An antibody Fv against the small subunit of molybdopterin converting factor

Let's begin with the surface the antibody covers: several strands, the edge of a helix and some loops, including the C-terminal tail. It belongs to our target, the small subunit of molybdopterin converting factor from Pedobacter.

The target sequence: MEIELITFGKIVDFLPAQKIMLEDIPDTDGLKLYLEKSYPQLKTMKYKLALDQQMVQSNAQLKNNARIAIMPPFSGG

The starting Fv: VH: QVQLVQSGAEVKKPGASVKVSCKAFGYTFTDYPIHWVRQAPGQGLEWVGWIHPRSGITNYAQKFQGRVTMTRDTSISTAYMELSRLRSDDTAVYYCARGDLRRITIDIWGQGTMVTVSS VL: DIQMTQSPSSVSASVGDRVTIACRASESDEESSNWYQQRPGKAPQLLIYAASNLQSGVPSRFSGSGSGTDFTLTINSLQPEDFATYYCQQIDIILWTFGGGTKLEIK

Predicted complex (target, then binder):
Amino acid sequence: MEIELITFGKIVDFLPAQKIMLEDIPDTDGLKLYLEKSYPQLKTMKYKLALDQQMVQSNAQLKNNARIAIMPPFSGG
Amino acid sequence: QVQLVQSGAEVKKPGASVKVSCKAFGYTFTDYPIHWVRQAPGQGLEWVGWIHPRSGITNYAQKFQGRVTMTRDTSISTAYMELSRLRSDDTAVYYCARGDLRRITIDIWGQGTMVTVSS
Amino acid sequence: DIQMTQSPSSVSASVGDRVTIACRASESDEESSNWYQQRPGKAPQLLIYAASNLQSGVPSRFSGSGSGTDFTLTINSLQPEDFATYYCQQIDIILWTFGGGTKLEIK
């Protein structure tokens, strides 16, 4: 399946907004593992995911053309 | 100099569409999203959406979903916003603006394009 | 969707005054706000990003603070060119919501 990935903050430095073709990754838990393997910088930071404009709080299913946003915690100042 | 230059004012009838252009100068067009923000006369700013010129990925405010289409032509460093099925409350100045997803800002604004919708 | 409430909607002040403008978000998912200045007849300009950082070229009399849902913009020693409308903006991951604006007028 194909997803649209949008990234924010310092994540942009190593993972720009792009479309990604996923194979055998049916849910957001799998997506996190895939992204952390492909982009090790994610393993060393906190970040949040949103799926189709809703924050991901528990494992959720992915569909073709899902829109995924990745944001680090805002520094708060 | 970093600059965004927009197309001229438009007068439209209800039910028509309008397409506003935004040409970028002085920076790498494909590195930064282009936001569209409108302002009705005497009113505040209203975010319409953005497009990332490299990928063509768009993000629209819910209010405009289904009526707005944002596109770009990277060969001439130009972004476009098309708003369809116009109604009188779409009368506004439409700004394009360069965003920065790294800083999470909107930092360079075009001069604005007045779109008037009247019968 | 996040709603941004600015207060006051307008303020009258004199050159040299200290002015504070408040912005409150309806939800606390985001902990930062940007601030924009719009002079009459002009496009907006970024003043403050990430609650407290001054954009390049912005005078030091402008400052921002806040976190969570409550943010402020302060103008110390108001100047004639500061009479404008000020907008806060809270950043959602996907959405970019502006406050309703605060018009700063000369007394």

Structures and outcomes alike are computed, not measured: each effect reflects how a predicted interface is rated. Antibody residues carry H: or L: for the heavy or light chain, numbered sequentially along each, and target residues have no prefix. We compare each design with the incumbent, the best so far.

Our first design pairs H:N59→D with H:L101→V. In CDR-H2, H:N59 hydrogen-bonds to R67; in CDR-H3, H:L101 rests on F8 and shares a backbone hydrogen bond with G9. Predicted binding is about unchanged, so we keep the starting Fv. The aspartate forms a salt bridge with R67, and the valine keeps F8 and G9 while adding V12. Both seem to preserve the old roles.

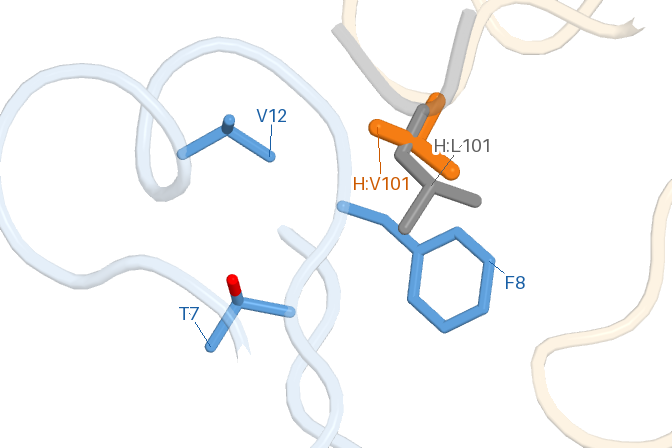
H:L101→V beside T7, F8 and V12, with the old side chain gray, the new one orange and target residues blue. Here and below, any dashes link polar atoms that lie close in one sampled model; the text goes by what most predictions agree on, which may be fewer bonds.

Next come H:T58→W and L:W96→F. The backbone of H:T58 hydrogen-bonds to R67, while L:W96, in CDR-L3, grazes F8. The pair leaves predicted binding much as it was, and neither edit is kept. The new tryptophan leans on R67 and retains the bond, which needs no particular side chain. The phenylalanine makes no lasting contact, but there was little to lose.

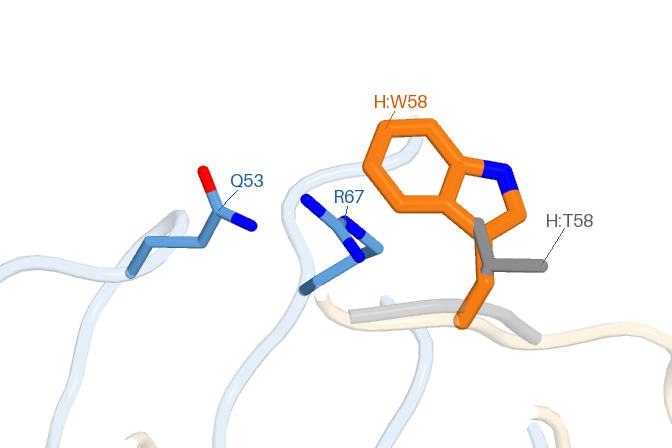
H:T58→W near Q53 and R67, with the old binder laid onto the new pose.

Now take H:S55→T, L:E30→D and L:I93→F. H:S55 brushes A17 and L:E30, in CDR-L1, brushes F74, whereas L:I93 sits against F8, A50, M55, A69 and M71. This design is predicted to strengthen binding, and all three edits enter the incumbent. L:D30 forms a salt bridge with K48, lies against P73 and F74, and hydrogen-bonds to the F74 backbone. L:F93 meets F8, M71, P72 and F74, while H:T55 stays peripheral. A closer hold on the tail may explain the gain, though we cannot credit any single edit.

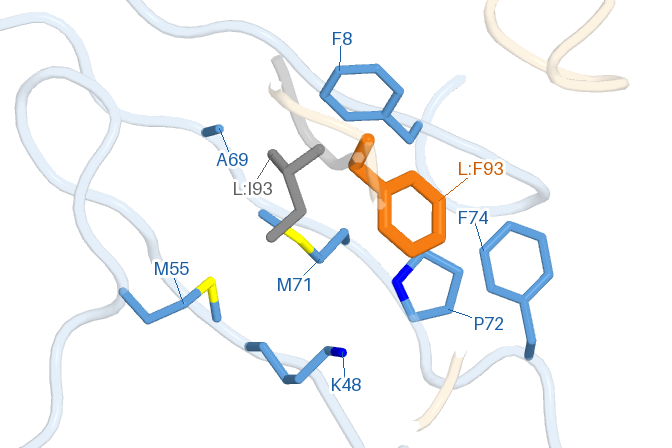
L:I93→F among F8, M55, M71, P72 and F74.

Consider H:I104→G, L:D30→E and L:I91→S. All three old residues touch F74, and the aspartate also pairs with K48. Binding is predicted to weaken sharply. No reliable pose emerges, so we have no new contacts to read. Plausibly, removing two isoleucines strips the F74 ring of its nonpolar cover.

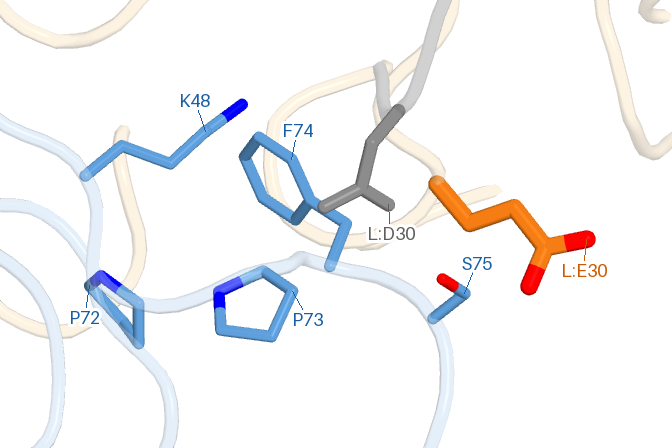
L:D30→E near K48, P73 and F74, with the variant laid onto the earlier pose.

On the heavy chain, we try H:I57→L with H:R102→S. H:I57 lies against E4 and K19, and H:R102 touches G9 and forms a salt bridge with D13 in the helix. Together they are predicted to weaken binding. The leucine moves to R67, and the serine meets only V12. Losing the charge pair is one likely cost, and the changed packing in CDR-H2 may be another.

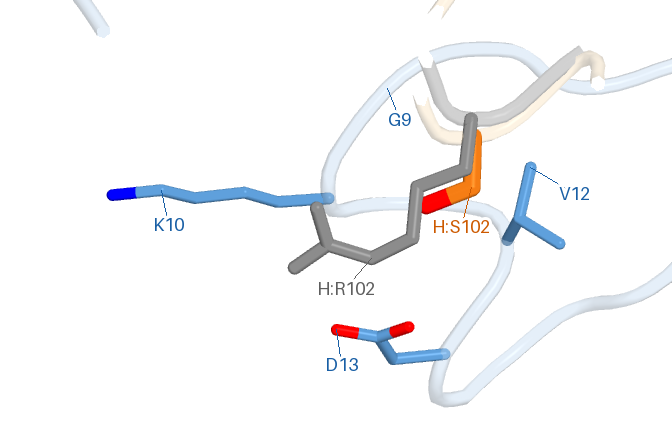
H:R102→S beside G9, V12 and D13.

Another design combines H:R102→N with L:F93→R, replacing the partner of D13 and the ring that meets F8, M71, P72 and F74. The prediction is weaker binding. Asparagine hydrogen-bonds to G9 and D13 but has no charge, and L:R93 keeps only M71. A charged group probably suits that nonpolar patch poorly, and a new salt bridge from L:D29 to K48 does not make up the difference.

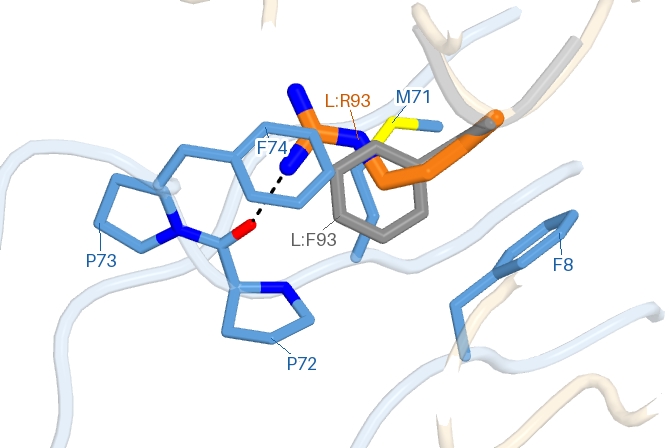
L:F93→R beside F8, M71, P72 and F74.

What about L:E31→K with L:F93→V? The glutamate just reaches F74, and the phenylalanine spans the patch we have just seen. These edits are predicted to strengthen binding, and both carry forward. The lysine still only skims F74, while the valine keeps F8 and M71 but gives up P72 and F74. The contacts do not explain this gain.

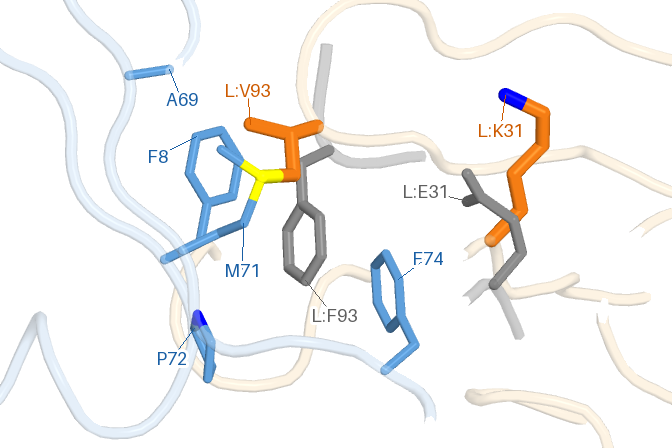
L:F93→V and L:E31→K near F8, M71 and F74.

Within CDR-L3, we now make L:I91→H and L:V93→F. L:I91 rests on F74, and L:V93 on F8 and M71. Predicted binding weakens greatly. The histidine still meets F74 and the phenylalanine regains P72 and F74, but H:I104 loses F74, L:D30 loses P73, and the H:Y60 backbone loses its hydrogen bond to Q53. Since an earlier incumbent carried L:F93, suspicion falls on the polar histidine, or on crowding between the two rings.

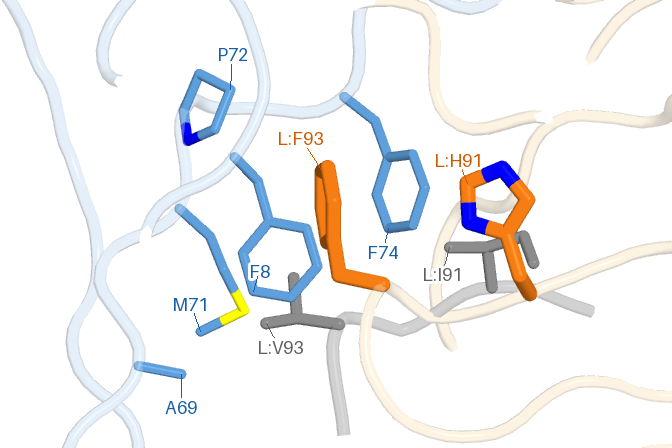
L:V93→F and L:I91→H near F8, M71, P72 and F74.

In the same loop, take L:D92→M and L:I94→H. L:D92 has only glancing contact with M55, M71 and F74, while L:I94 nestles against A50, Q53, Q54 and M55. This pair is predicted to weaken binding by a wide margin. The pose shifts, the methionine finds no steady partner, and the histidine retains only Q53. Histidine likely fills the isoleucine's niche badly, though losing the aspartate could also alter the loop.

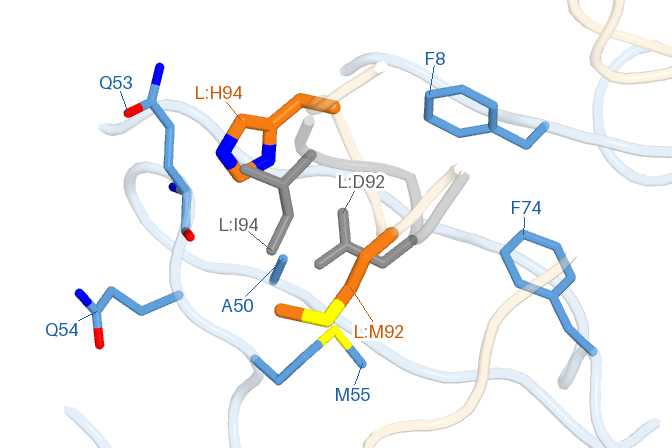
L:I94→H and L:D92→M near A50, Q53, M55 and F74.

Here are two aspartates, H:T58→D and H:I104→D. H:T58 holds R67 through its backbone, and H:I104 lies against F8 and F74. We see a steep fall in predicted binding, with no dependable pose. Burying a carboxylate between aromatic rings is generally costly, which makes H:D104 the likelier cause.

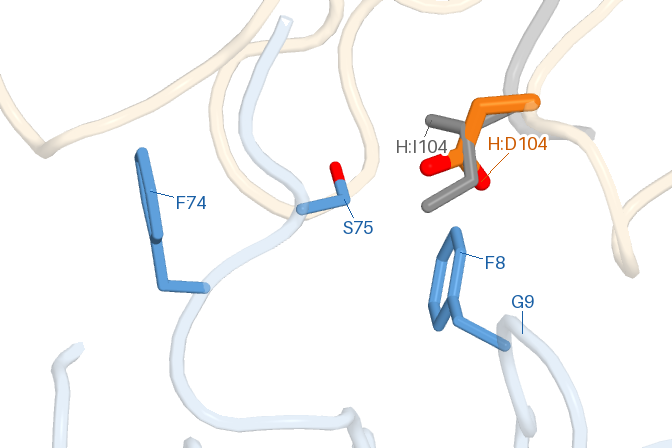
H:I104→D beside F8 and F74.

The next design carries H:L101→P, L:K31→D and L:S32→N. H:L101 covers I6 and F8 and bonds to G9; L:K31 grazes F74, and L:S32 rests on it. The combination is predicted to weaken binding. Proline keeps the G9 bond but trades I6 and F8 for V12. L:D31 gains hydrogen bonds to the F74 and G76 backbones, L:N32 stays on F74, and the heavy chain's bonds to Q53 disappear. Those heavy-chain losses may outweigh the additions along the tail.

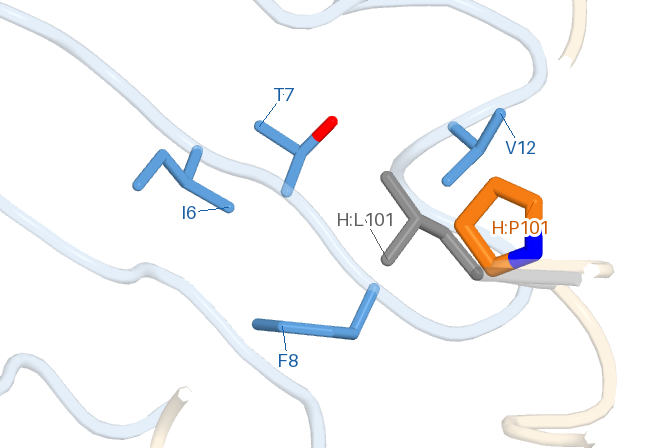
H:L101→P beside I6, F8 and V12.

H:R102→K and L:D30→E both preserve charge. The arginine pairs with D13; the aspartate pairs with K48 and lies along P73, F74 and S75, hydrogen-bonding to the latter two. Binding is predicted to weaken. Both salt bridges survive and the lysine adds V12, but the glutamate loses the tail contacts. Charge alone is apparently not enough at one or both positions.

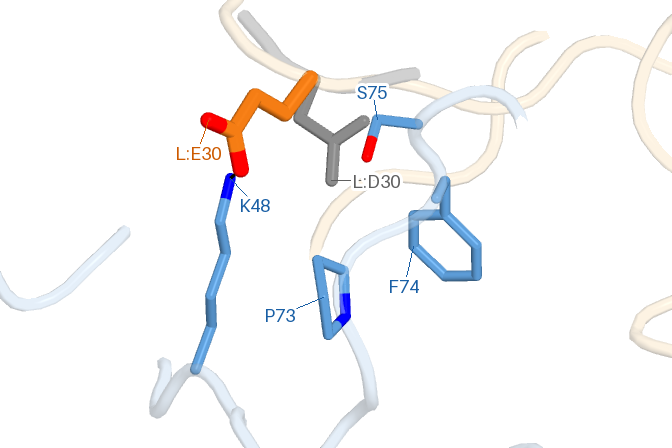
L:D30→E beside K48, P73, F74 and S75.

We turn to H:T55→R, L:S32→N and L:I94→L. The old residues touch A17, F74 and the niche around A50 and M55, respectively. These edits are predicted to weaken binding. The arginine moves to K19, the asparagine stays on F74, and the leucine touches Q53 and A69, leaving A50, Q54 and M55. Leucine is about as nonpolar as isoleucine, so any cost there probably comes from shape.

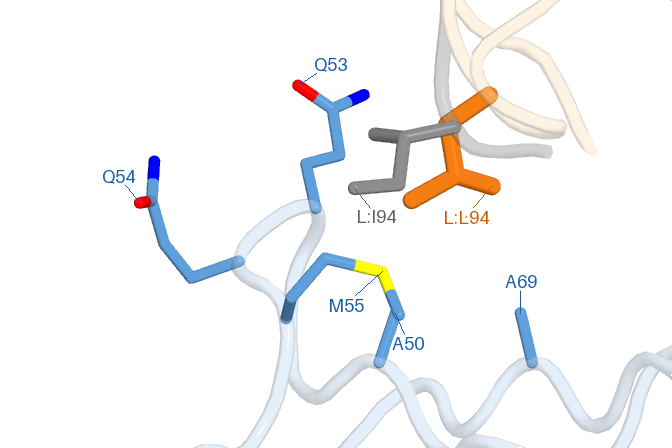
L:I94→L among A50, Q53, M55 and A69.

Now combine H:I57→G, H:L101→K and H:R102→K. H:I57 touches E4, H:L101 engages I6, F8 and G9, and H:R102 pairs with D13. The prediction is far weaker binding, and the pose is too uncertain to interpret. Lysine at H:101 would bring charge onto a nonpolar surface, while glycine may loosen CDR-H2.

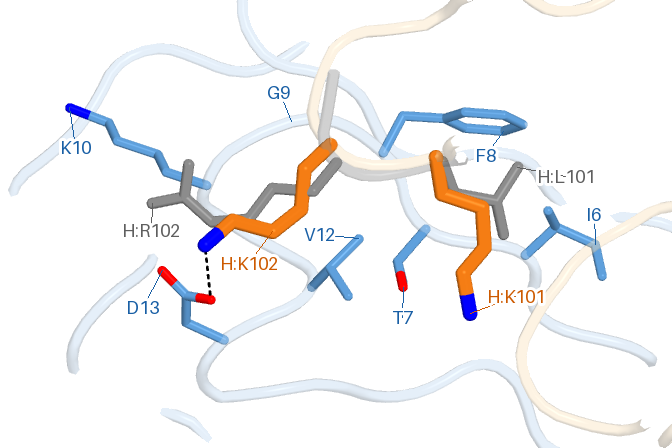
H:L101→K and H:R102→K near I6, F8, G9 and D13.

With H:I57→E and L:I94→M, we replace one isoleucine on E4 and another against A50, Q53, Q54 and M55. This design is predicted to weaken binding severely, and it has no trustworthy pose. The glutamate might repel E4, and flexible methionine may be a poor substitute for a branched side chain.

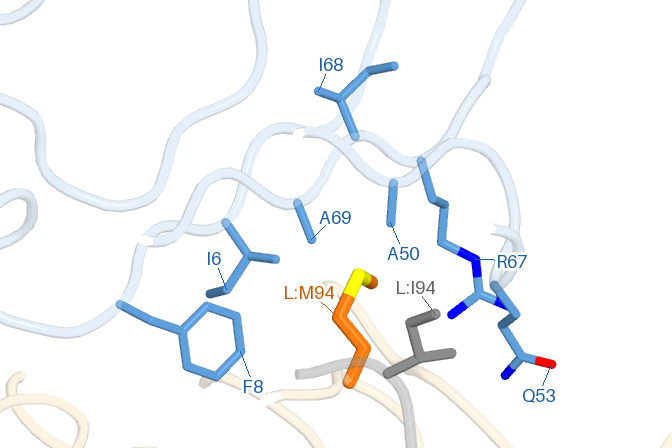
L:I94→M near A50, Q53 and A69, with the variant laid onto the earlier pose.

Back in CDR-L1, we have L:D30→E and L:S32→P. The aspartate holds K48 and the tail, and the serine touches F74. Predicted binding hardly moves, and the incumbent stays. Proline keeps F74, but the glutamate merely brushes F74 and S75. New contacts from H:H52 to A17 and H:I57 to I6 may compensate. Either way, the aspartate's network looks dispensable here, so we should be wary of blaming earlier losses on L:D30→E alone.

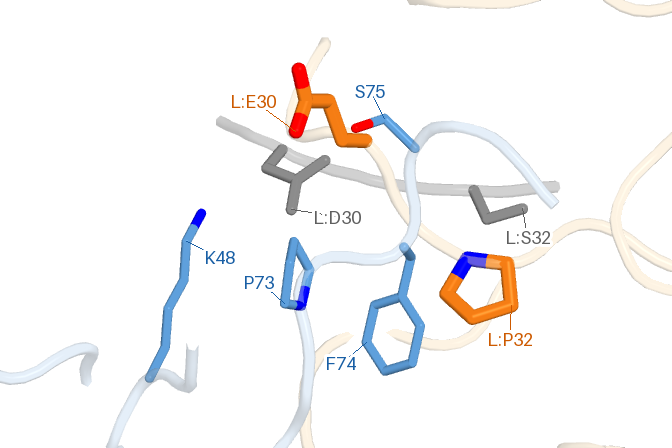
L:D30→E and L:S32→P near K48, F74 and S75.

Take H:I57→T with H:R102→Y, changing the residues that meet E4 and D13. Binding is predicted to weaken markedly, with no well-defined pose. Tyrosine cannot supply a salt bridge, and threonine offers less nonpolar surface than isoleucine; either could contribute.

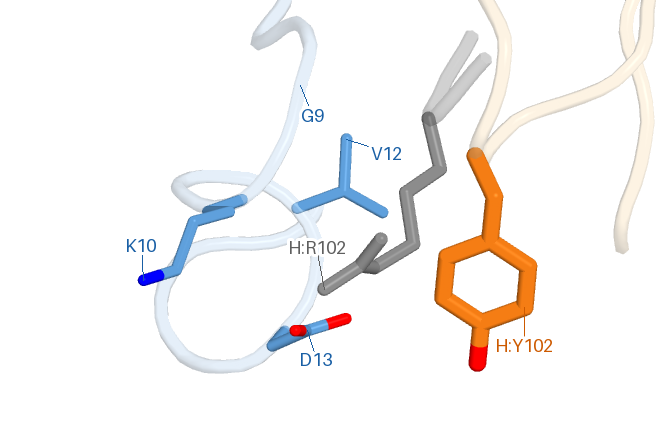
H:R102→Y near G9, V12 and D13, with the variant laid onto the earlier pose.

Now pair H:P33→L with L:V93→F. The proline, in CDR-H1, has no persistent target contact, and the valine touches F8 and M71. This design is predicted to strengthen binding and becomes the incumbent. The leucine lightly meets I6 and F8, the phenylalanine extends to P72 and F74, and H:H52 gains A17, though L:D30 loses a hydrogen bond to S75. Fuller cover around F8 may help, but L:F93 appears in both gains and losses, so its value seems to depend on its company.

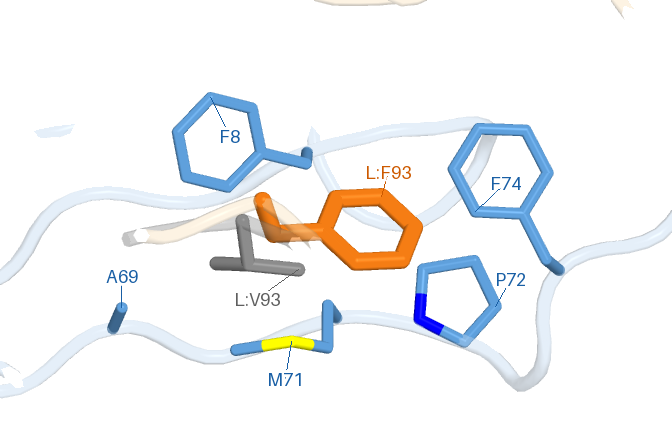
L:V93→F beside F8, M71, P72 and F74.

That design is our overall best, predicted to bind far more strongly than the start, with a confidently modelled interface. It carries H:P33→L, H:S55→T, L:E30→D, L:E31→K and L:I93→F.

Its sequence: VH: QVQLVQSGAEVKKPGASVKVSCKAFGYTFTDYLIHWVRQAPGQGLEWVGWIHPRTGITNYAQKFQGRVTMTRDTSISTAYMELSRLRSDDTAVYYCARGDLRRITIDIWGQGTMVTVSS VL: DIQMTQSPSSVSASVGDRVTIACRASESDDKSSNWYQQRPGKAPQLLIYAASNLQSGVPSRFSGSGSGTDFTLTINSLQPEDFATYYCQQIDFILWTFGGGTKLEIK

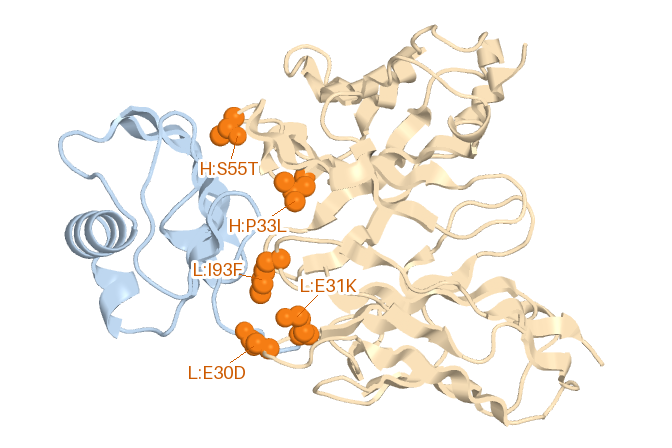
The whole final complex, with the target pale blue, the binder pale orange and side chains that differ from the start as orange spheres.

So what does this target want? Because edits always come in groups, our answer is an inference. The predictions favor nonpolar cover over I6, F8 and F74: isoleucine at H:104 and L:91, leucine or perhaps valine at H:101, and phenylalanine or valine at L:93, with H:W50 resting on I6. They also favor isoleucine at L:94, against A50 and M55, and at H:57, beside E4, where even leucine accompanies weaker predicted binding in both cases.

Around that center, they favor arginine at H:102 facing D13 and, less firmly, aspartate at L:30 facing K48 and the tail. H:58 holds R67 through its backbone and appears to have room for a larger side chain. What they disfavor is charge, polarity or a cavity in place of the nonpolar residues on F8 and F74, a change of shape at H:57 or L:94, and giving up the arginine that reaches the helix.